User: The target is a UPF0033 domain-containing protein from Gammaproteobacteria, possibly just one domain of it: MKIDAIGLICPEPIMLLHKAIHESDSGQIIELIATDPAAKKDVEKFCEFLCHQLISFEKKDDQLIFRIKKK

The starting binder is this nanobody: EVQLVESGGGLVQAGGSLRLSCAASGFTVSNAFLYWYRQAPGKEREWVAAISLSGYIRYADSVKGRFTISRDNSKNTVYLQMNSLKPEDTAVYYCNVYALTRGGRFDEYWGQGTQVTVSS

Backbone model:
């Protein structure tokens, strides 16, 4: 459900997200927390390519917080 | 099937330039994390440059300002422009990718490498 990618840089946050998506059922919500500045656009592109829904994005201090719904 | 073919290596004098190419098939370079690595004789493989899935670019400190990574989506090719070459840059250079496919795979691939030799 929640993925801690703090301190990880590309491609690791997306690798963890991909694994969580693979282990989830359709419609499940995944939360990803990352600090890599590349992660925002990488997650957006990942979701667009595989047709998952990026529900929300929030930046708190240096943390990027994503909520993704598996299609 | 994914394939990566590096080219553009060779012998060059110190201060010279080379451009390496990594021609990709079996995936689209715009849907991948793209890397160049190098390995000098007797040393461990070291990272050189990267383009993230969305196009964010990073360099190792040892090459920053001298090397430029780029990609050309129309040719499905990754490049490494190497300027101001030094004997220390002598190595086999490898193209490395983490490719995202329509089937939902996200796998790592390596090329066979291309030799770069910088003479003093």

How does it sit on the target?

Reply: All structures and changes in binding here are computed predictions, not laboratory measurements. Numbering runs sequentially along each chain, not by an antibody scheme.

The binder's CDR1 meets the target around Cys10 and Pro11 and also reaches Lys45 and Phe49. CDR2 follows the target from Asp36 to Phe46, with hydrogen bonds converging on Asp42. CDR3 covers helical target residues including Met15, His18, Phe46 and Phe49.

User: What does S30R/G104Y do?

Reply: Through their backbones, the binder's Ser30 in CDR1 and Gly104 in CDR3 hydrogen-bond to target Lys45 and His18, respectively. The modelled interaction gets much weaker, and no reliable pose emerges. Arginine may repel Lys45, or tyrosine may distort a turn that needs glycine; the pair doesn't reveal which.

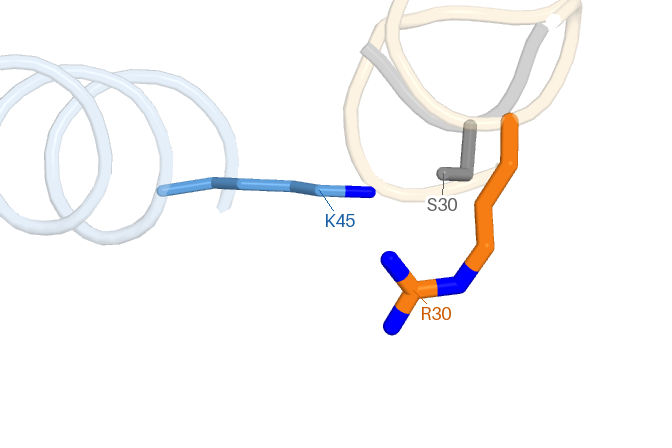
S30R is shown near target Lys45, with the old side chain gray, the new one orange and the target blue. Only one of the repeated predictions is pictured each time, with dashes for its possible hydrogen bonds; the text counts only contacts that most of the models share.

User: And F106L, in CDR3?

Reply: Phe106 rests against the target's Ile14, Met15 and His18. With leucine, the modelled interaction gets stronger, making this the running best. Leu106 keeps Met15 and His18 but lets go of Ile14. A smaller, more flexible hydrophobic group may fit this helix more comfortably.

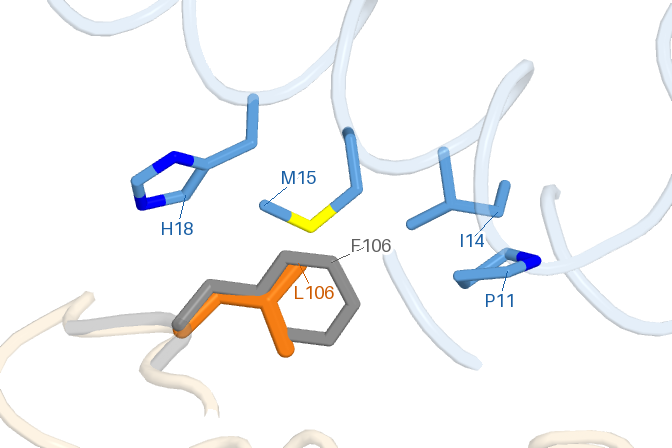
F106L appears beside target Pro11, Ile14, Met15 and His18.

User: With that carried forward, what about F33I?

Reply: Phe33, in CDR1, touches target Cys10, Pro11, Ile14 and Asp42. The substitution greatly weakens the modelled interaction. Ile33 retains only Pro11 and Ile14. Binder Ser52 and Tyr56 also lose target Cys10 and Pro37, respectively, although binder Arg58 gains target Ile9. The ring probably fills a space that isoleucine cannot span.

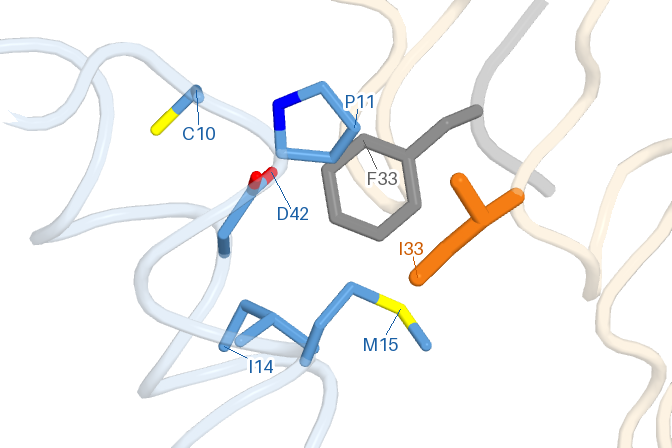
F33I is drawn with target Cys10, Pro11, Ile14, Met15 and Asp42.

User: How does Y56G fare?

Reply: Tyr56, in CDR2, lies against the target's Pro37 and Ala38. The modelled interaction becomes far weaker, with no dependable pose. Glycine likely removes useful packing and may loosen the loop too.

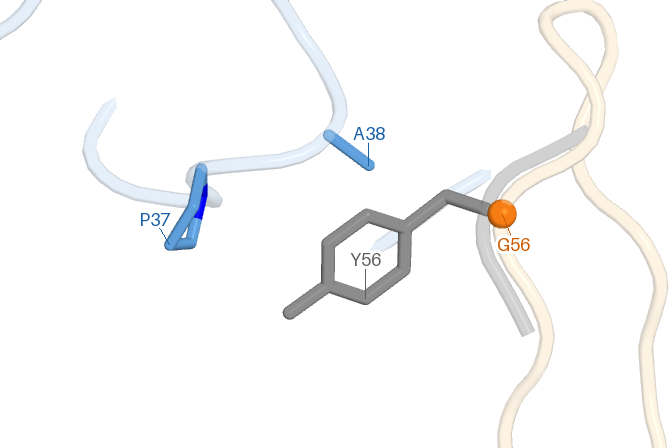
Y56G is shown by target Pro37 and Ala38.

User: What happens with R102W?

Reply: Arg102, in CDR3, leans on target Phe49 and hydrogen-bonds to its backbone. Here the modelled interaction is weaker. Trp102 makes no lasting target contact, suggesting that its rigid ring cannot reproduce arginine's flexible reach to the backbone.

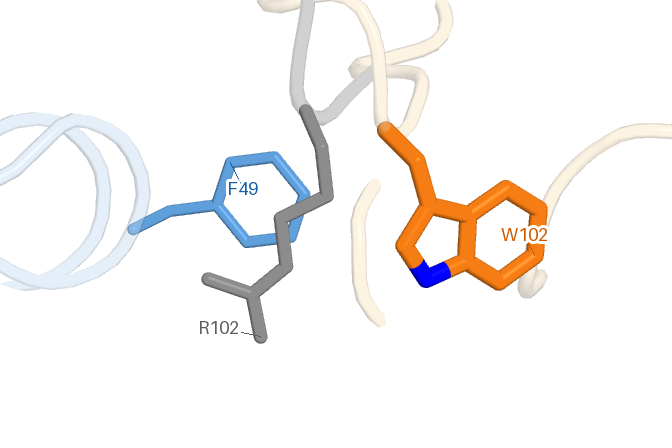
R102W appears with target Phe49.

User: And S54D?

Reply: Ser54, in CDR2, touches target Lys41 and Asp42, hydrogen-bonding to the latter through both backbone and side chain. The modelled interaction weakens sharply, and the binder's placement is uncertain. A likely cause is the exchange of a hydroxyl donor for a negative charge beside that aspartate.

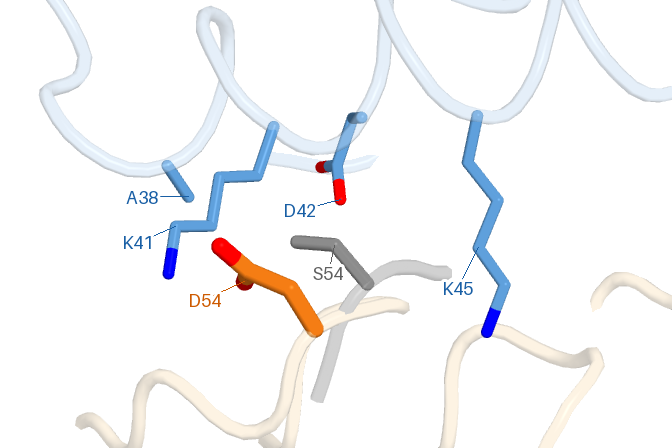
S54D is drawn among target Ala38, Lys41, Asp42 and Lys45.

User: What about Y98V?

Reply: Tyr98, in CDR3, covers the target's Pro11 and Met15. Valine leaves the modelled interaction much weaker. It only grazes Met15 and seems too short to cover this nonpolar patch.

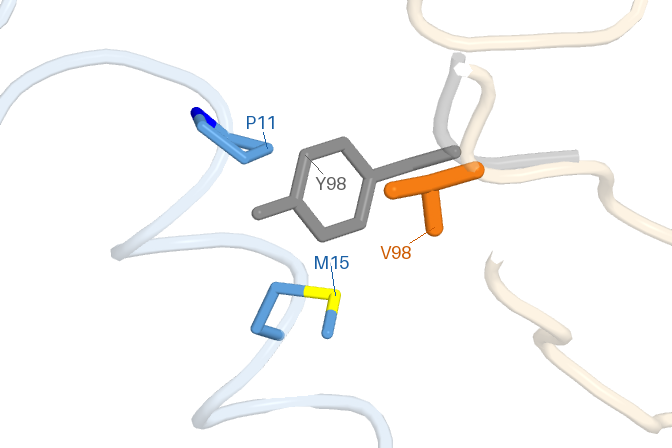
Y98V is shown with target Pro11 and Met15.

User: What does L53Y change?

Reply: Leu53, in CDR2, nestles against target Asp42, Lys45 and Phe46, and its backbone hydrogen-bonds to Asp42 and Lys45. This variant's modelled interaction is far weaker, without a trustworthy pose. Tyrosine may be too bulky for that spot on the helix.

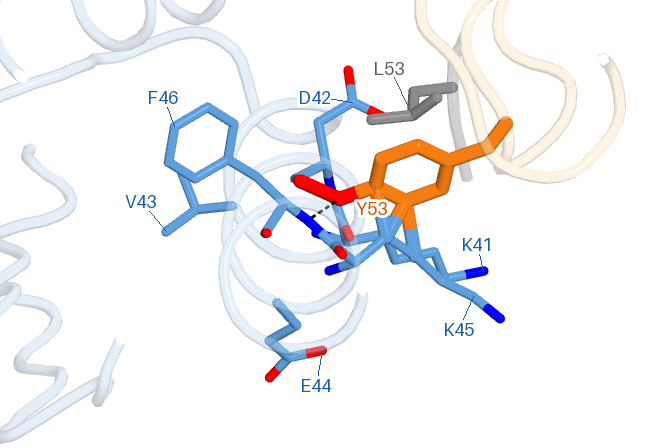
L53Y appears along the target stretch from Lys41 to Phe46.

User: And its neighbor, S52H?

Reply: Ser52 touches target Cys10 and hydrogen-bonds to Asp42. Histidine makes the modelled interaction much weaker, and no convincing pose results. Its ring probably crowds a site that suits a small hydroxyl.

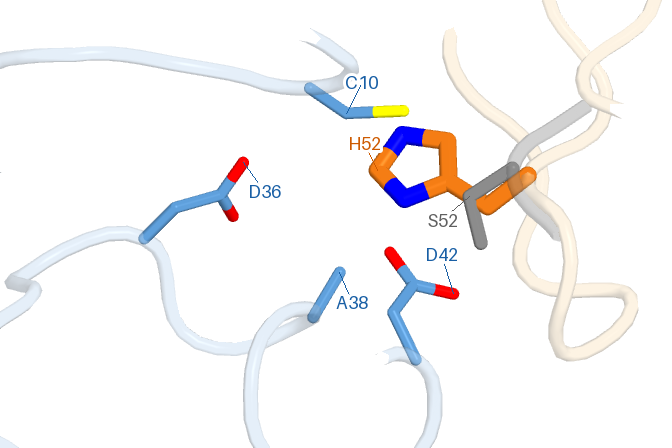
S52H is drawn with target Cys10, Asp36, Ala38 and Asp42.

User: Binder Tyr56 covers target Pro37 and Ala38. What does Y56L do?

Reply: The modelled interaction gets weaker. Leu56 holds Ala38 but loses Pro37, while binder Leu106 picks up target Ile14. The setback is milder than with glycine, consistent with leucine replacing part of the ring's packing.

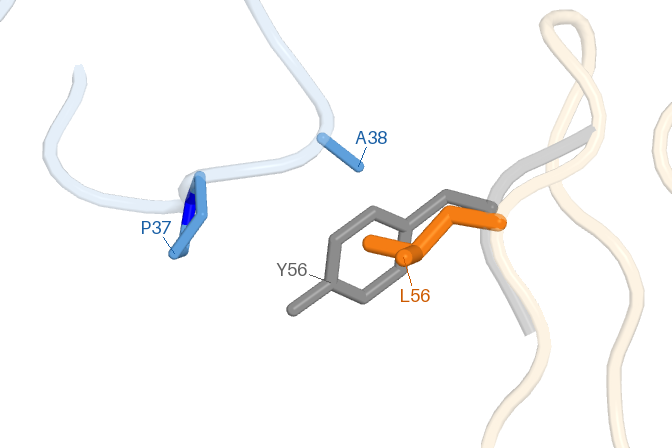
Y56L is shown beside target Pro37 and Ala38.

User: How about S30A/L100V?

Reply: Ser30 has its backbone bond to target Lys45, and Leu100, in CDR3, sits against target Phe46, Phe49 and Leu50. Together the substitutions weaken the modelled interaction greatly, leaving the pose unresolved. Valine may fall short of that hydrophobic cluster, but alanine could contribute too.

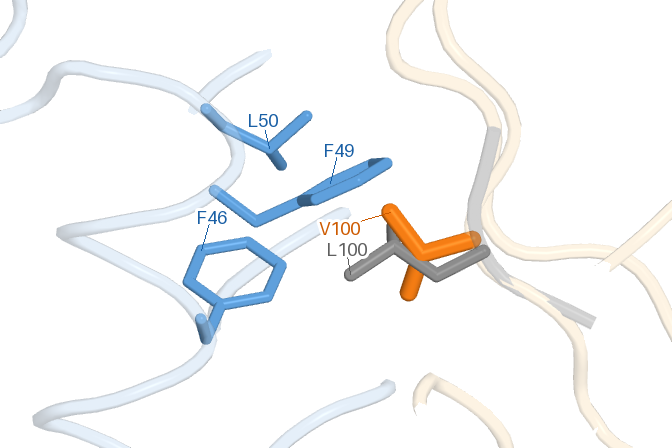
L100V appears with target Phe46, Phe49 and Leu50.

User: What comes of T101Y?

Reply: Thr101, in CDR3, only brushes the target's Phe49 and Leu50. The modelled interaction strengthens, so T101Y joins F106L in the running best. Tyr101 touches those residues just as lightly, and binder Phe33 loses target Asp42. The contacts don't explain the gain.

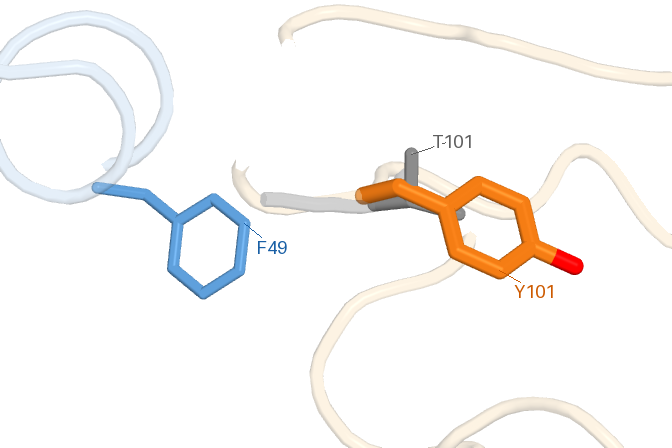
T101Y is drawn near target Phe49.

User: What does F33I do on this background?

Reply: Phe33 now touches target Cys10, Pro11 and Ile14. Again the modelled interaction is much weaker, this time with no reliable pose. The ring's value therefore seems to extend beyond its earlier contact with target Asp42.

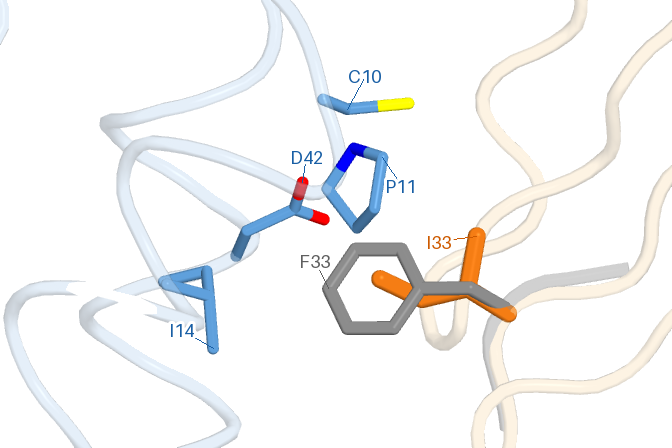
F33I, laid onto the earlier design's pose, is shown with target Cys10, Pro11, Ile14 and Asp42.

User: And R58P?

Reply: Arg58, in CDR2, forms a salt bridge with target Asp36. A far weaker modelled interaction follows, with no settled placement. Proline cannot pair with that charge and may also disturb the binder's backbone.

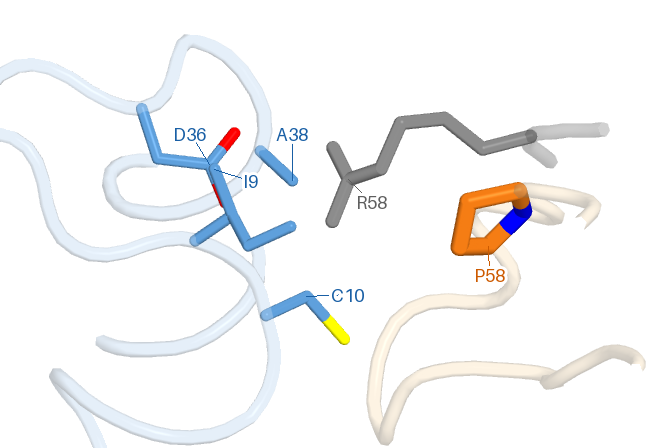
R58P appears with target Ile9, Cys10, Asp36 and Ala38.

User: What about T28P?

Reply: Thr28, in CDR1, has no consistent contact with the target. The modelled interaction becomes weaker. Pro28 has none either, but binder Asn31 loses a hydrogen bond that it makes to target Lys45 in the running best. Proline may act indirectly by reshaping the loop.

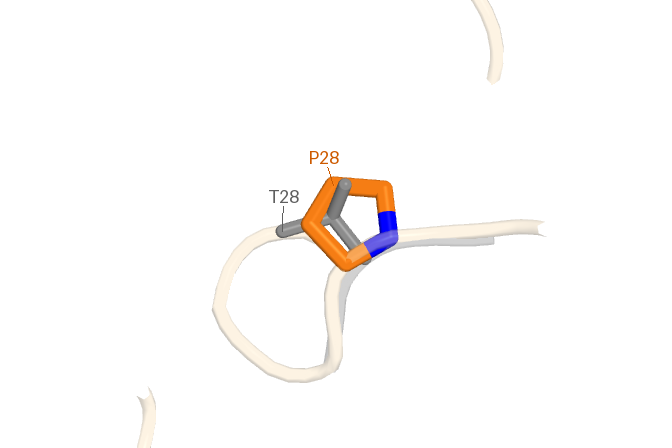
T28P is shown with no target residue close enough to draw.

User: How does the combination F33I/Y56V fare?

Reply: Phe33 meets target Cys10, Pro11 and Ile14, and binder Tyr56 meets target Pro37 and Ala38. Replacing both makes the modelled interaction much weaker. Ile33 keeps only Pro11, and Val56 only Ala38. Binder Tyr35 and Leu53 lose their respective hydrogen bonds to target Cys10 and Asp42, and binder Tyr98 loses Pro11, though binder Arg58 gains target Ile9. Removing both rings plausibly unsettles the wider interface.

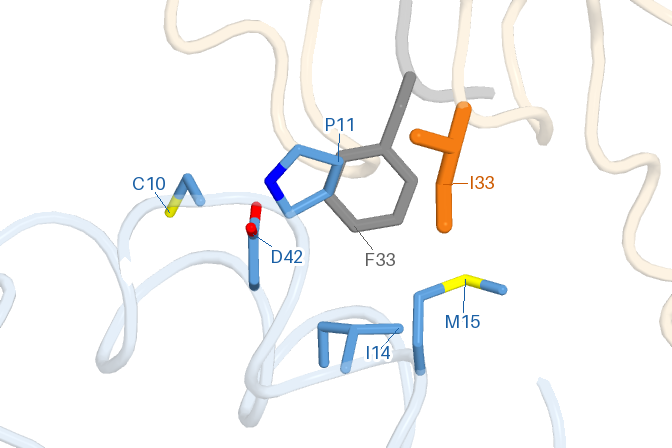
F33I is drawn among target Cys10, Pro11, Ile14, Met15 and Asp42.

User: And Y35L/G103S?

Reply: Tyr35, in CDR1, hydrogen-bonds to the backbone of target Cys10 and rests on Pro11. Binder Gly103, in CDR3, has no stable target contact. The modelled interaction gets stronger, and both substitutions enter the running best.

Leu35 merely skims Pro11, and Ser103 makes no lasting contact. However, binder Phe33 regains target Asp42, and binder Arg58 gains target Ile9. A smaller residue at 35 might let its neighbors settle closer, or serine might steady CDR3; neither can be credited alone.

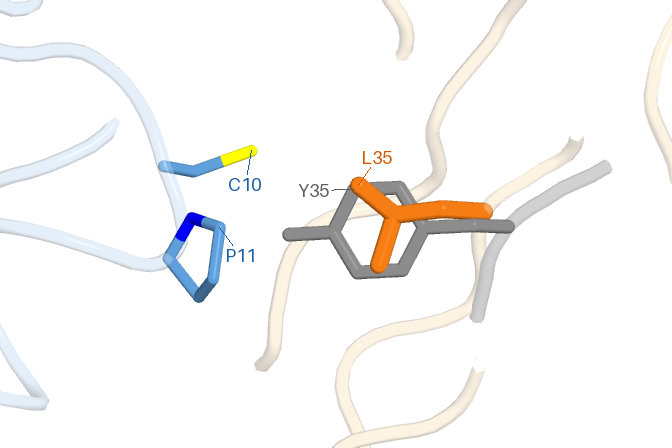
Y35L appears beside target Cys10 and Pro11.

User: What happens with L53F/Y56E?

Reply: Leu53 sits against target Asp42, Lys45 and Phe46, and binder Tyr56 against target Pro37 and Ala38. The modelled interaction turns far weaker. Phe53 keeps the backbone hydrogen bonds but trades packing against Asp42 for target Phe49. Glu56 keeps Ala38, loses Pro37 and forms a salt bridge with target Lys41. Binder Asn31 loses its bond to Lys45, and binder Arg58 leaves target Ile9. The new contacts apparently cannot make up for the original fit, though either substitution could be responsible.

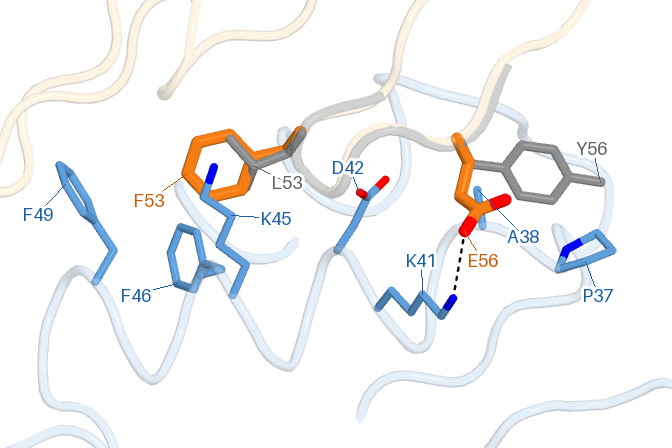
L53F/Y56E is shown with target Pro37, Ala38, Lys41, Asp42, Lys45, Phe46 and Phe49.

User: Which design is best overall?

Reply: The one carrying Y35L/T101Y/G103S/F106L, whose modelled interaction is much stronger than the starting design's and whose interface is confidently predicted: EVQLVESGGGLVQAGGSLRLSCAASGFTVSNAFLLWYRQAPGKEREWVAAISLSGYIRYADSVKGRFTISRDNSKNTVYLQMNSLKPEDTAVYYCNVYALYRSGRLDEYWGQGTQVTVSS

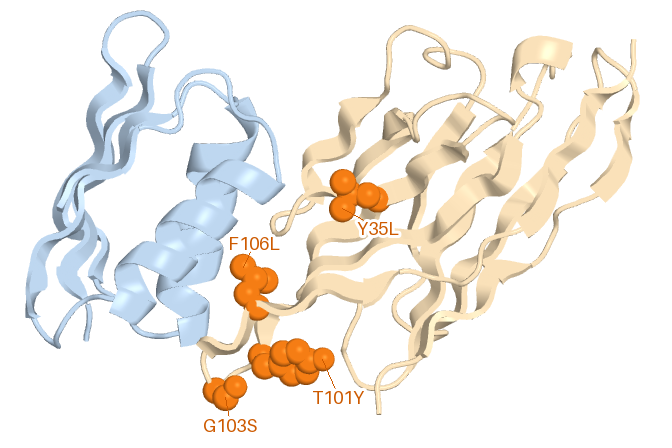
The whole final complex is shown with the target pale blue, the binder pale orange and the side chains that differ from the start as orange spheres.

User: What does this target want from a binder?

Reply: The predictions favor a close-fitting CDR2 around target Asp42, with small hydroxyl side chains at binder positions 52 and 54, leucine at 53, and arginine at 58 to pair with target Asp36. They favor aromatic rings at binder positions 33 and 98 over the target patch around Pro11, and at 56 over target Pro37 and Ala38.

In CDR3, they favor Arg102 against target Phe49 and leucine over phenylalanine at 106. Binder Leu100 and the backbones of Ser30 and Gly104 also carry contacts, though these positions change only in paired substitutions. Tyr101 and the Leu35/Ser103 pair are favored despite little direct contact.

The predictions argue against shrinking the rings at 33, 56 and 98, adding bulk at 52 or 53, putting negative charge at 54, and introducing proline at 28 or 58.